# Mutating a minibinder along the strands of a type VI secretion protein

A lone tyrosine stands out in this binding site, on a strand that pairs with the binder backbone to backbone. The target is a type VI secretion protein from Alphaproteobacteria, possibly just one domain of it, and its partner is an 87-residue minibinder. All structures and binding outcomes here are computed predictions, and none comes from an assay.

Target sequence: MIGTAYAVVDGIDGRTHHIKLPDIESSGDSAPGSIVELRSFEDAKGNRRVALAARSDLSIEAQTTASGATWLDRQLVARDPADLAGGFGLEVKQAMEARAEHLVREGMARRDGERILFNRNLIGTIRQRELDVLGNRLATETGAPFQKYADGEFVAGAYSRRFALASGRFAMIDDGLGFKLVPWTPSIETHIGQHISGVGRTDGGVDWSFGRKRGLGL

Starting binder: MRRRDLVVRGRLVQVAPDPFGGEDPEVIVTLDGRRHRFVVPADEPTSVDGDALDSDTVERALRALAKGPDATLREPNLTITVRRRRR

The two are predicted to dock like this:
């Protein structure tokens, strides 16, 4: 009979983890080779909960020279660096070194003695460069203007397409006058092709509101 | 012992349907003469030391699990046996 699912994660701690999932949908759209964070915990009622969050669609190797803001970049600038051990942890350490050298070559970091100093707002700068390249290409292809998106701004339109970039997953929101590229979350995927709305957050995401539908008479 | 919270950051190797429907199968992996035996509990995570078994070997073990109870995979230096735990 059909039962639960499981995930296997090659941890940065040097261990291979086998974790039961309540169902296969709990893994979302994460593919083998991607970077994830999985949490298994007891909630306040004592029920076992499992959450799997996508952290990068790119393999560690692909991230080292990627044009967007990568999970490796987030590790490089983290104030509280992860403890990396054996196995995959060593692969991550080596990839972080390669990424740092790449960022120096691209002018996003500089060497200062034995250290590498990263530019201010490294993540935001690289992410916006990648979004601008995609947005300008889509504007040329569709004939619709690419509209930049800012914190606190109202965002509304048809969720028409999803993109998996090095900087993360993004949704194309088309309001009939142009389009925006905003961070994608699993909560909006069931609304593809539909009009959705929300408010931008300072971290770059959107607080989506899935309010009550209007009746057929609009 | 009480079950513990777990936070795992890493590379996703596989996601697959559980072929045992929540049973706790016993998995025995012999690699290069070394034997690794574990039970896959239905209600808690199982972690295997990655230094002892590489991700390719773990993937093969999980493919054996996906074939169902009492499956066996044999290769020159690798044997994986999946058994239903005795009641």
């Amino acid at each position: 009979m059909i039962g639960t699912a499981y995930a296997v994660v090659d941890g940065i701690d040097g261990r291979t983890h086998h974790i039961k999932l309540p169902d296969i949908e709990s893994s979302g759209d994460s593919a083998p080779g991607s970077i994830v964070e999985l949490r298994s915990f007891e909630d306040a009622k004592g029920n076992r909960r499992v959450a799997l969050a996508a952290r990068s669609d790119l393999s560690i190797e692909a991230q080292t020279t990627a044009s967007g803001a990568t999970w490796l970049d987030r590790q490089l600038v983290a104030r509280d660096p992860a403890d990396l051990a054996g196995g995959f942890g060593l692969e991550v350490k080596q990839a972080m070194e390669a990424r740092a050298e790449h960022l120096v070559r691209e002018g996003m970091a500089r060497r200062d003695g034995e250290r590498i100093l990263f530019n201010r707002n490294l993540i935001g700068t690289i992410r916006q460069r990648e979004l601008d390249v995609l947005g300008n290409r889509l504007a040329t292809e569709t004939g619709a203007p690419f509209q930049k998106y800012a914190d606190g701004e109202f965002v509304a339109g048809a969720y028409s397409r999803r993109f998996a970039l090095a900087s993360g997953r993004f949704a194309m929101i088309d309001d009939g006058l142009g389009f925006k590229l905003v961070p994608w979350t699993p909560s909006i995927e069931t609304h593809i092709g539909q009009h959705i709305s929300g408010v931008g957050r300072t971290d770059g995401g959107v607080d989506w509101s899935f309010g009550r539908k209007r009746g057929l008479g609009l | 012992m009480r079950r513990r919270d777990l936070v795992v950051r890493g590379r996703l190797v596989q996601v697959a349907p559980d072929p045992f429907g929540g049973e706790d199968p016993e998995v025995i992996v012999t690699l290069d003469g070394r034997r690794h035996r574990f039970v896959v509990p239905a209600d808690e995570p199982t972690s295997v030391d990655g230094d002892a078994l590489d991700s390719d070997t773990v993937e093969r073990a999980l493919r054996a699990l996906a074939k169902g109870p009492d499956a066996t995979l044999r290769e020159p230096n690798l044997t994986i046996t999946v058994r239903r735990r005795r009641r």

Each mutant is built from and compared with the working design, meaning the best binder so far. Mutated residues always belong to the binder, and the partners they contact belong to the target.

## 1. Valine 7 to threonine, alanine 16 to valine, valine 40 to glutamate

On the binder's first strand, Val7 rests against target Glu37 and Arg39, and Ala16 against Tyr6. Loop residue Val40 grazes His18 and Lys20. The combination is predicted to be neutral. Thr7 keeps both partners, Val16 retains only the backbone hydrogen bond to Tyr6, and Glu40 finds no lasting contact. Preserved strand pairing may explain the tolerance.

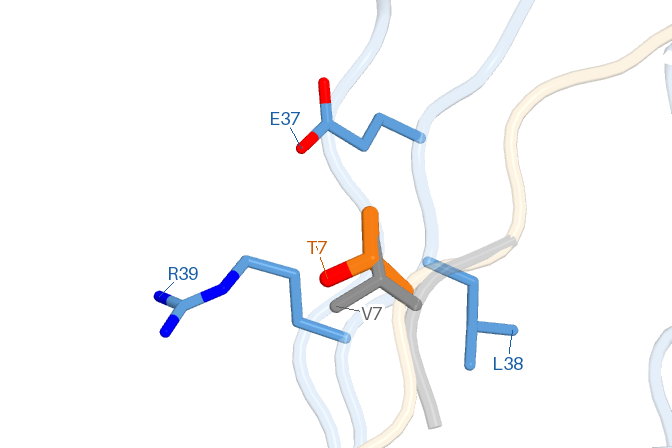
Valine 7 to threonine, with the old side chain gray, the new one orange, and target Glu37, Leu38 and Arg39 blue. Each close-up shows one of several predicted models, with close polar atoms joined by dashes; the discussion ignores those that don't recur across predictions.

## 2. Leucine 65 to tyrosine

Leu65, in the binder's helix, only brushes target His18. The calculation sees no real difference. Tyr65 reaches Tyr6 and His18 and hydrogen bonds to Lys20, so extra contacts do not automatically improve predicted binding.

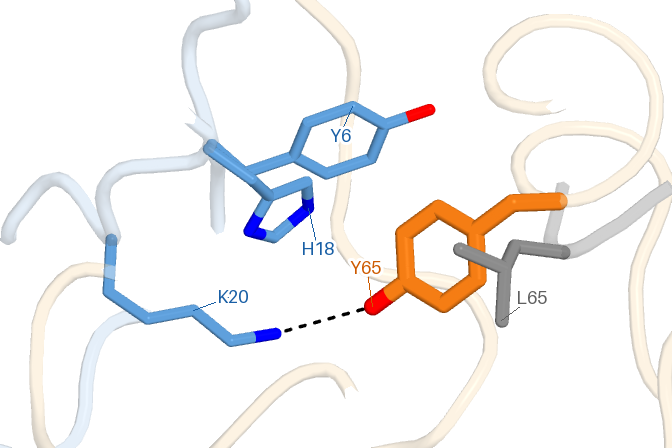
Leucine 65 to tyrosine beside target Tyr6, His18 and Lys20.

## 3. Arginine 9 to leucine, glutamine 14 to histidine

In the first strand, Arg9 lies against target Ile12 and forms a salt bridge with Glu37, but also sits near the positive Arg39. Gln14 pairs with target Val8. Predicted binding stays about the same. Leu9 trades both charge interactions for contact with Trp71, and His14 adds Tyr6, so gains and losses may cancel.

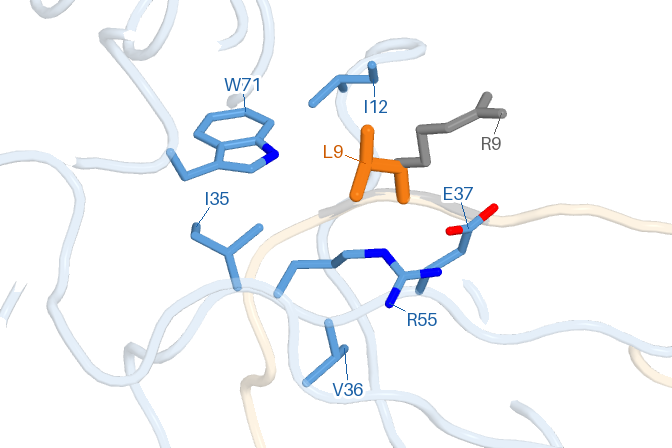
Arginine 9 to leucine among target residues including Ile12, Glu37 and Trp71.

## 4. Arginine 9 to leucine

Here Arg9, the neighbor of target Ile12 and Glu37, is replaced alone. This mutation is predicted to be neutral. Leu9 keeps the backbone bond to Ile12 and again reaches Trp71. Hydrophobic contact and relief from repulsion plausibly just repay the lost salt bridge.

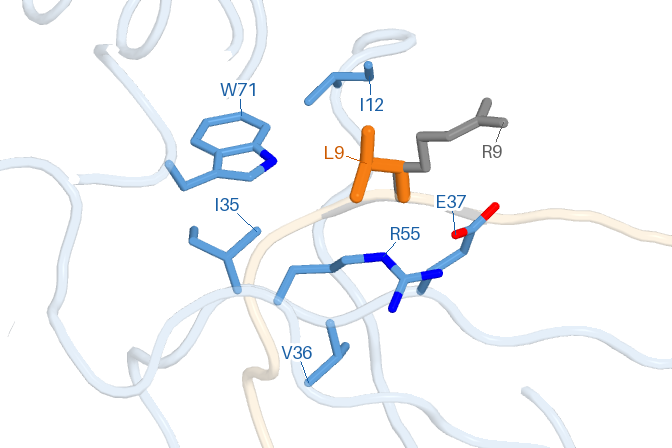
Arginine 9 to leucine, with target Ile12, Glu37, Arg55 and Trp71.

## 5. Valine 7 to threonine, serine 47 to alanine

Val7 touches target Glu37 and Arg39, while Ser47, on the binder's fourth strand, hydrogen bonds to Arg15 and His17. The pair is neither favored nor disfavored by the calculation. Thr7 holds the same neighbors and Ala47 has no stable contact, suggesting that the serine's bonds contribute little overall.

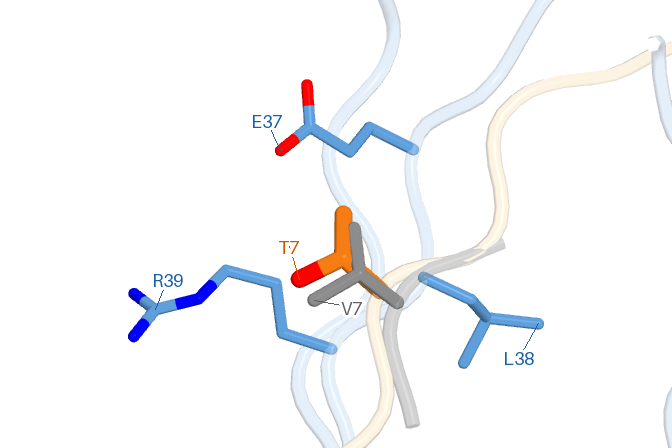
Valine 7 to threonine next to target Glu37, Leu38 and Arg39.

## 6. Serine 47 to alanine, alanine 52 to proline

Ser47 bonds to target Arg15 and His17, whereas loop residue Ala52 has no regular partner. The mutant is predicted to bind about as well as the working design. Neither new residue engages the target, which again suggests that the serine is dispensable.

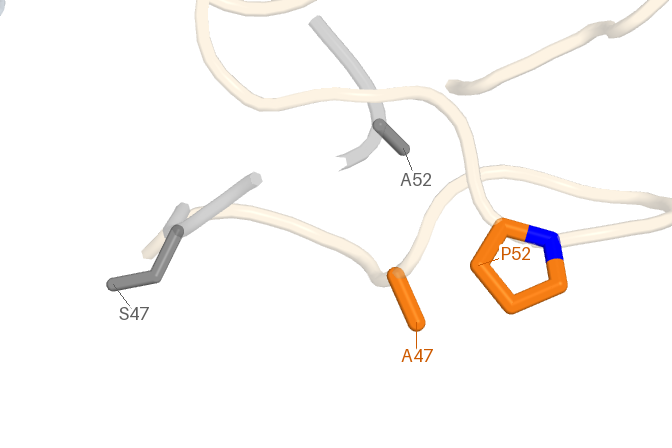
Serine 47 to alanine and alanine 52 to proline, with the old binder overlaid on the new pose.

## 7. Aspartate 18 to phenylalanine, proline 41 to phenylalanine, aspartate 49 to tyrosine

All three sit in binder loops. Asp18 contacts target Thr4 and Ala5 and forms a salt bridge with Lys20, while Pro41 skims Lys20 and Asp49 skims Arg15. The predicted effect is neutral. Phe18 keeps the backbone bond to Thr4 and exchanges the salt bridge for contact with Tyr6. The other two rings hardly reach the target and probably bury little surface.

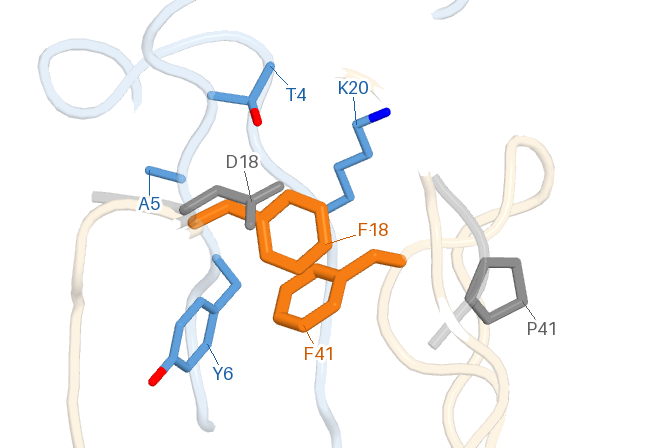
Aspartate 18 and proline 41 to phenylalanine, near target Thr4, Ala5, Tyr6 and Lys20.

## 8. Valine 13 to methionine, valine 40 to asparagine

First-strand Val13 sits against target Val8 and Asp10, and Val40 is at the fringe of His18 and Lys20. Computed binding is essentially unchanged. Met13 reproduces the valine's contacts and Asn40 makes no persistent ones, so the longer methionine apparently finds nothing more to grip.

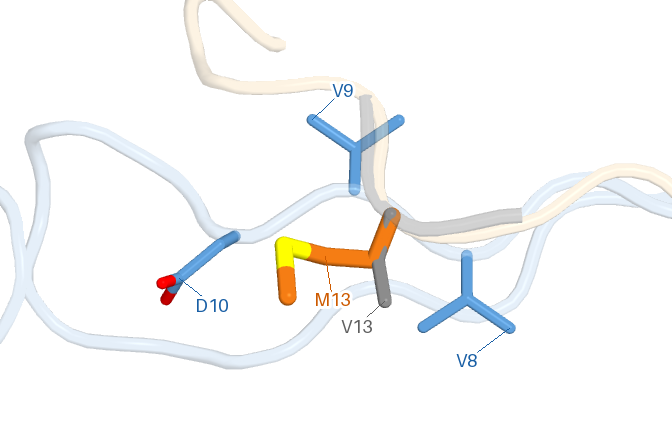
Valine 13 to methionine alongside target Val8, Val9 and Asp10.

## 9. Valine 8 to isoleucine, serine 47 to proline, valine 48 to leucine

Binder Val8 leans on target Val9 and His17, Ser47 bonds to Arg15 and His17, and Val48 pairs with Thr16. Together the mutations are predicted to be neutral. Ile8 shifts its packing from Val9 to Leu38, and Pro47 rests on Arg15. Ile8 and Leu48 both keep their backbone bonds, which may cushion the change.

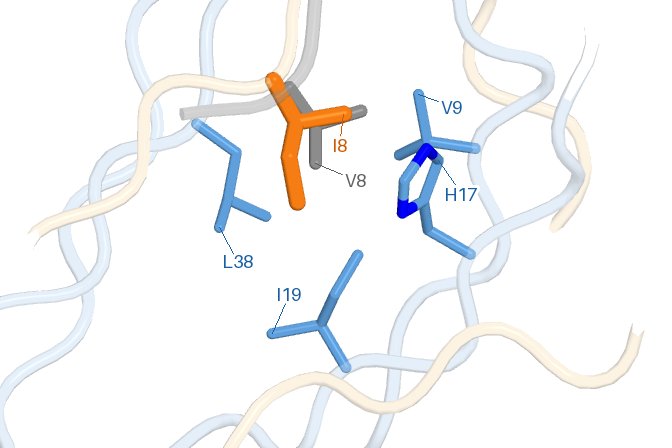
Binder valine 8 to isoleucine, with target Val9, His17, Ile19 and Leu38.

## 10. Arginine 9 to valine, valine 13 to isoleucine, alanine 16 to phenylalanine

Arg9 contacts target Ile12 and Glu37, Val13 contacts Val8 and Asp10, and Ala16 contacts Tyr6. The calculation shows no clear preference, so the starting binder remains the working design. Binder Val9 reaches Trp71 but loses the salt bridge and the packing against Ile12, while Ile13 and Phe16 keep their predecessors' partners. Simply making this strand more hydrophobic seems insufficient.

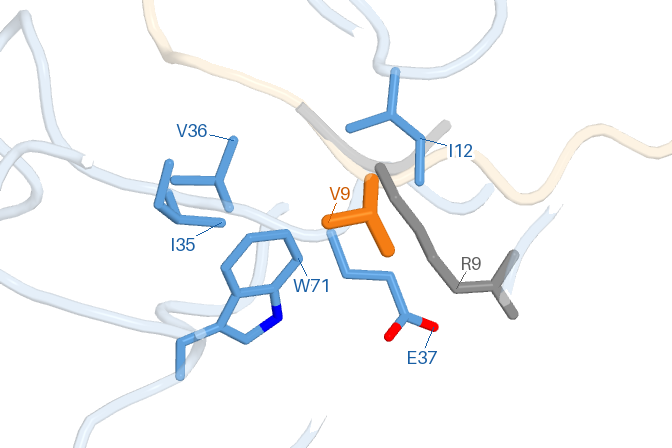
Arginine 9 to valine near target Ile12, Glu37 and Trp71.

## 11. Arginine 9 to leucine, valine 40 to isoleucine, valine 48 to isoleucine

Arg9 forms its salt bridge with target Glu37, Val40 only grazes His18 and Lys20, and Val48 pairs with Thr16. This mutant is predicted to bind far better and becomes the working design.

Leu9 nestles against Ile12, Glu37 and Trp71. Ile40, one carbon larger than valine, now settles on His18, and Ile48 keeps the backbone bond to Thr16. Closer nonpolar packing at separate spots is a plausible cause. Leu9 was neutral alone, so one or both isoleucines appear necessary, but their shares and any cooperation with Leu9 cannot be separated.

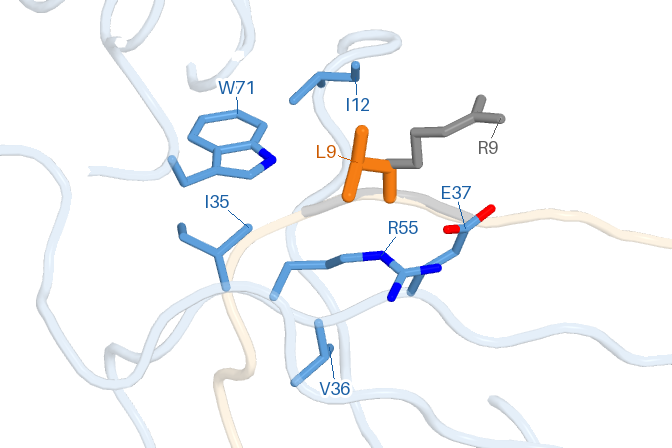
Arginine 9 to leucine, shown with target Ile12, Val36, Glu37 and Trp71.

## 12. Valine 7 to threonine

Val7 still lies across target Glu37 and Arg39 in the new working design. Its replacement is predicted to be deleterious and is not kept. Thr7 has a similar shape and the same partners, so the contacts do not explain the decline. Mutants 1 and 5 tolerated it, suggesting that its effect depends on the surrounding sequence.

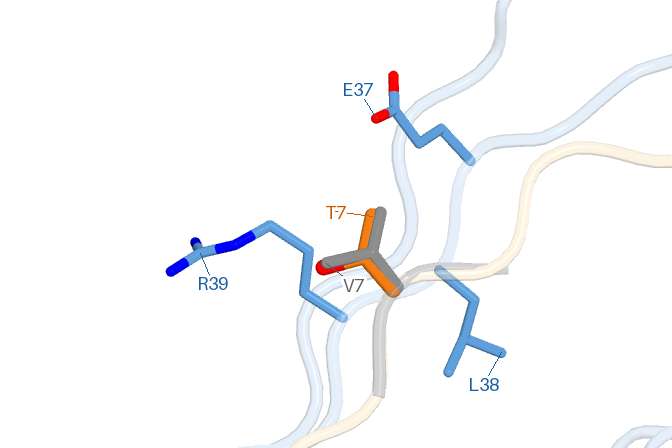
Valine 7 to threonine opposite target Glu37, Leu38 and Arg39.

## 13. Glutamine 14 to histidine

Gln14 now touches target Tyr6 as well as Val8, its backbone partner. The mutation is predicted to be beneficial, and His14 joins the working design.

Histidine keeps those contacts, while on either side binder Val13 gains target Val9 and binder Val15 gains target Ala7. A compact, less flexible ring may seat this stretch of strand more snugly. The same mutation accompanied Leu9 in neutral mutant 3, so its benefit may depend on the isoleucines added since.

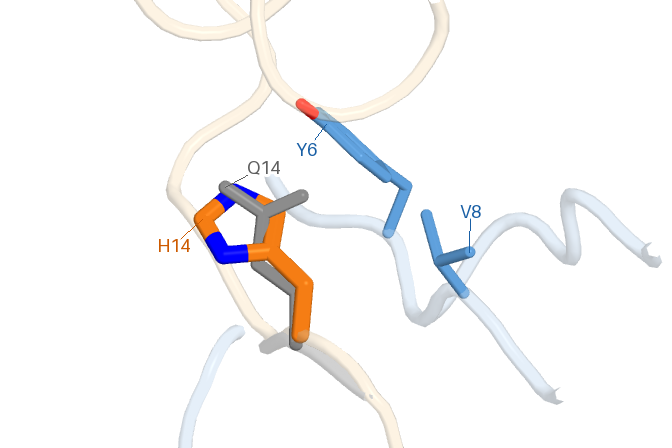
Glutamine 14 to histidine beside target Tyr6 and Val8.

## 14. Histidine 14 to tryptophan, aspartate 49 to lysine, leucine 62 to valine

His14 lies against target Tyr6 and Val8, and Asp49 now forms a salt bridge with Arg15. Helix residue Leu62 covers Val8 and His18 and makes a backbone hydrogen bond to Tyr6. The calculation strongly disfavors this mutant, and the working design stands.

Trp14 keeps only its backbone bond, perhaps because it is too bulky to fit. Lys49 loses the salt bridge and brings a positive charge near Arg15, while the shorter Val62 retains only Val8. Any of these could contribute to the drop.

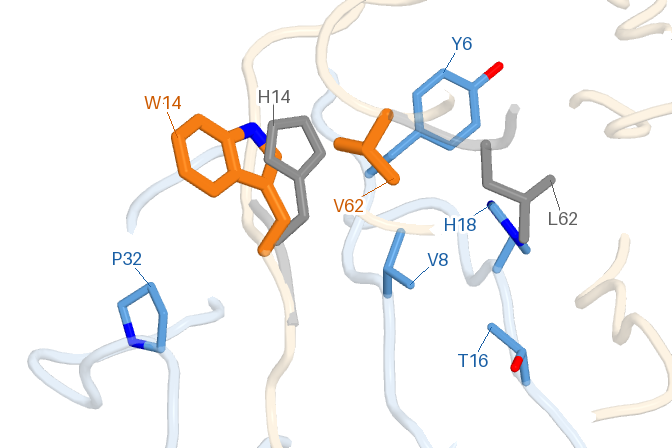
Histidine 14 to tryptophan and leucine 62 to valine, with target Tyr6, Val8, Thr16 and His18.

## 15. Valine 7 to threonine, glycine 22 to aspartate

Val7 touches target Glu37 and Arg39, and loop residue Gly22 has no consistent partner. The pair is predicted to bind better, and both mutations are carried forward.

Thr7 keeps the same neighbors. Asp22 meets target Ile2, and the adjacent binder Gly21 gains a backbone hydrogen bond to Lys20, so replacing a flexible glycine may steady the loop. Asp22 is the likelier contributor given mutant 12, but that mutant lacked His14, and Asp22 is never tested alone.

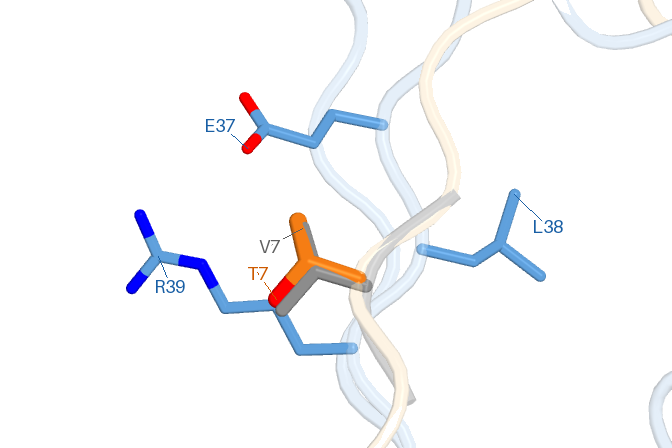
Valine 7 to threonine, with target Glu37, Leu38 and Arg39.

## The final design and what this target wants

Mutant 15 is the best overall and is predicted to bind far better than the starting binder, with a confidently modelled interface. It carries Thr7, Leu9, His14, Asp22, Ile40 and Ile48.

Final sequence: MRRRDLTVLGRLVHVAPDPFGDEDPEVIVTLDGRRHRFVIPADEPTSIDGDALDSDTVERALRALAKGPDATLREPNLTITVRRRRR

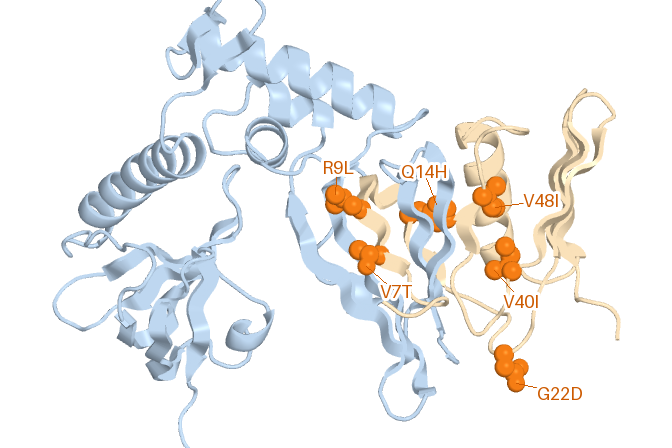
The final complex, with the target pale blue, the binder pale orange and side chains that differ from the start as orange spheres.

The predictions favor a binder built on backbone pairing. Binder positions 6 to 18 run along the target strands around Val8 and Leu38, and positions 46 and 48 pair with target His18 and Thr16. Binder Arg11, never varied, adds salt bridges to target Asp10 and Glu91.

On that frame, the calculation favors medium-sized hydrophobic side chains as a set: leucine at binder position 9 by target Trp71, isoleucine at 40 by His18, and isoleucine at 48. It also favors a compact histidine at 14 over target Val8, and aspartate at 22 near Ile2 when combined with threonine at 7. Binder position 47 is permissive, and added aromatic rings at 16, 18, 41, 49 and 65 bring no predicted gain in the mutants tried. The main combination to avoid is a bulky ring at 14, a positive charge at 49 beside target Arg15, and a shortened side chain at 62.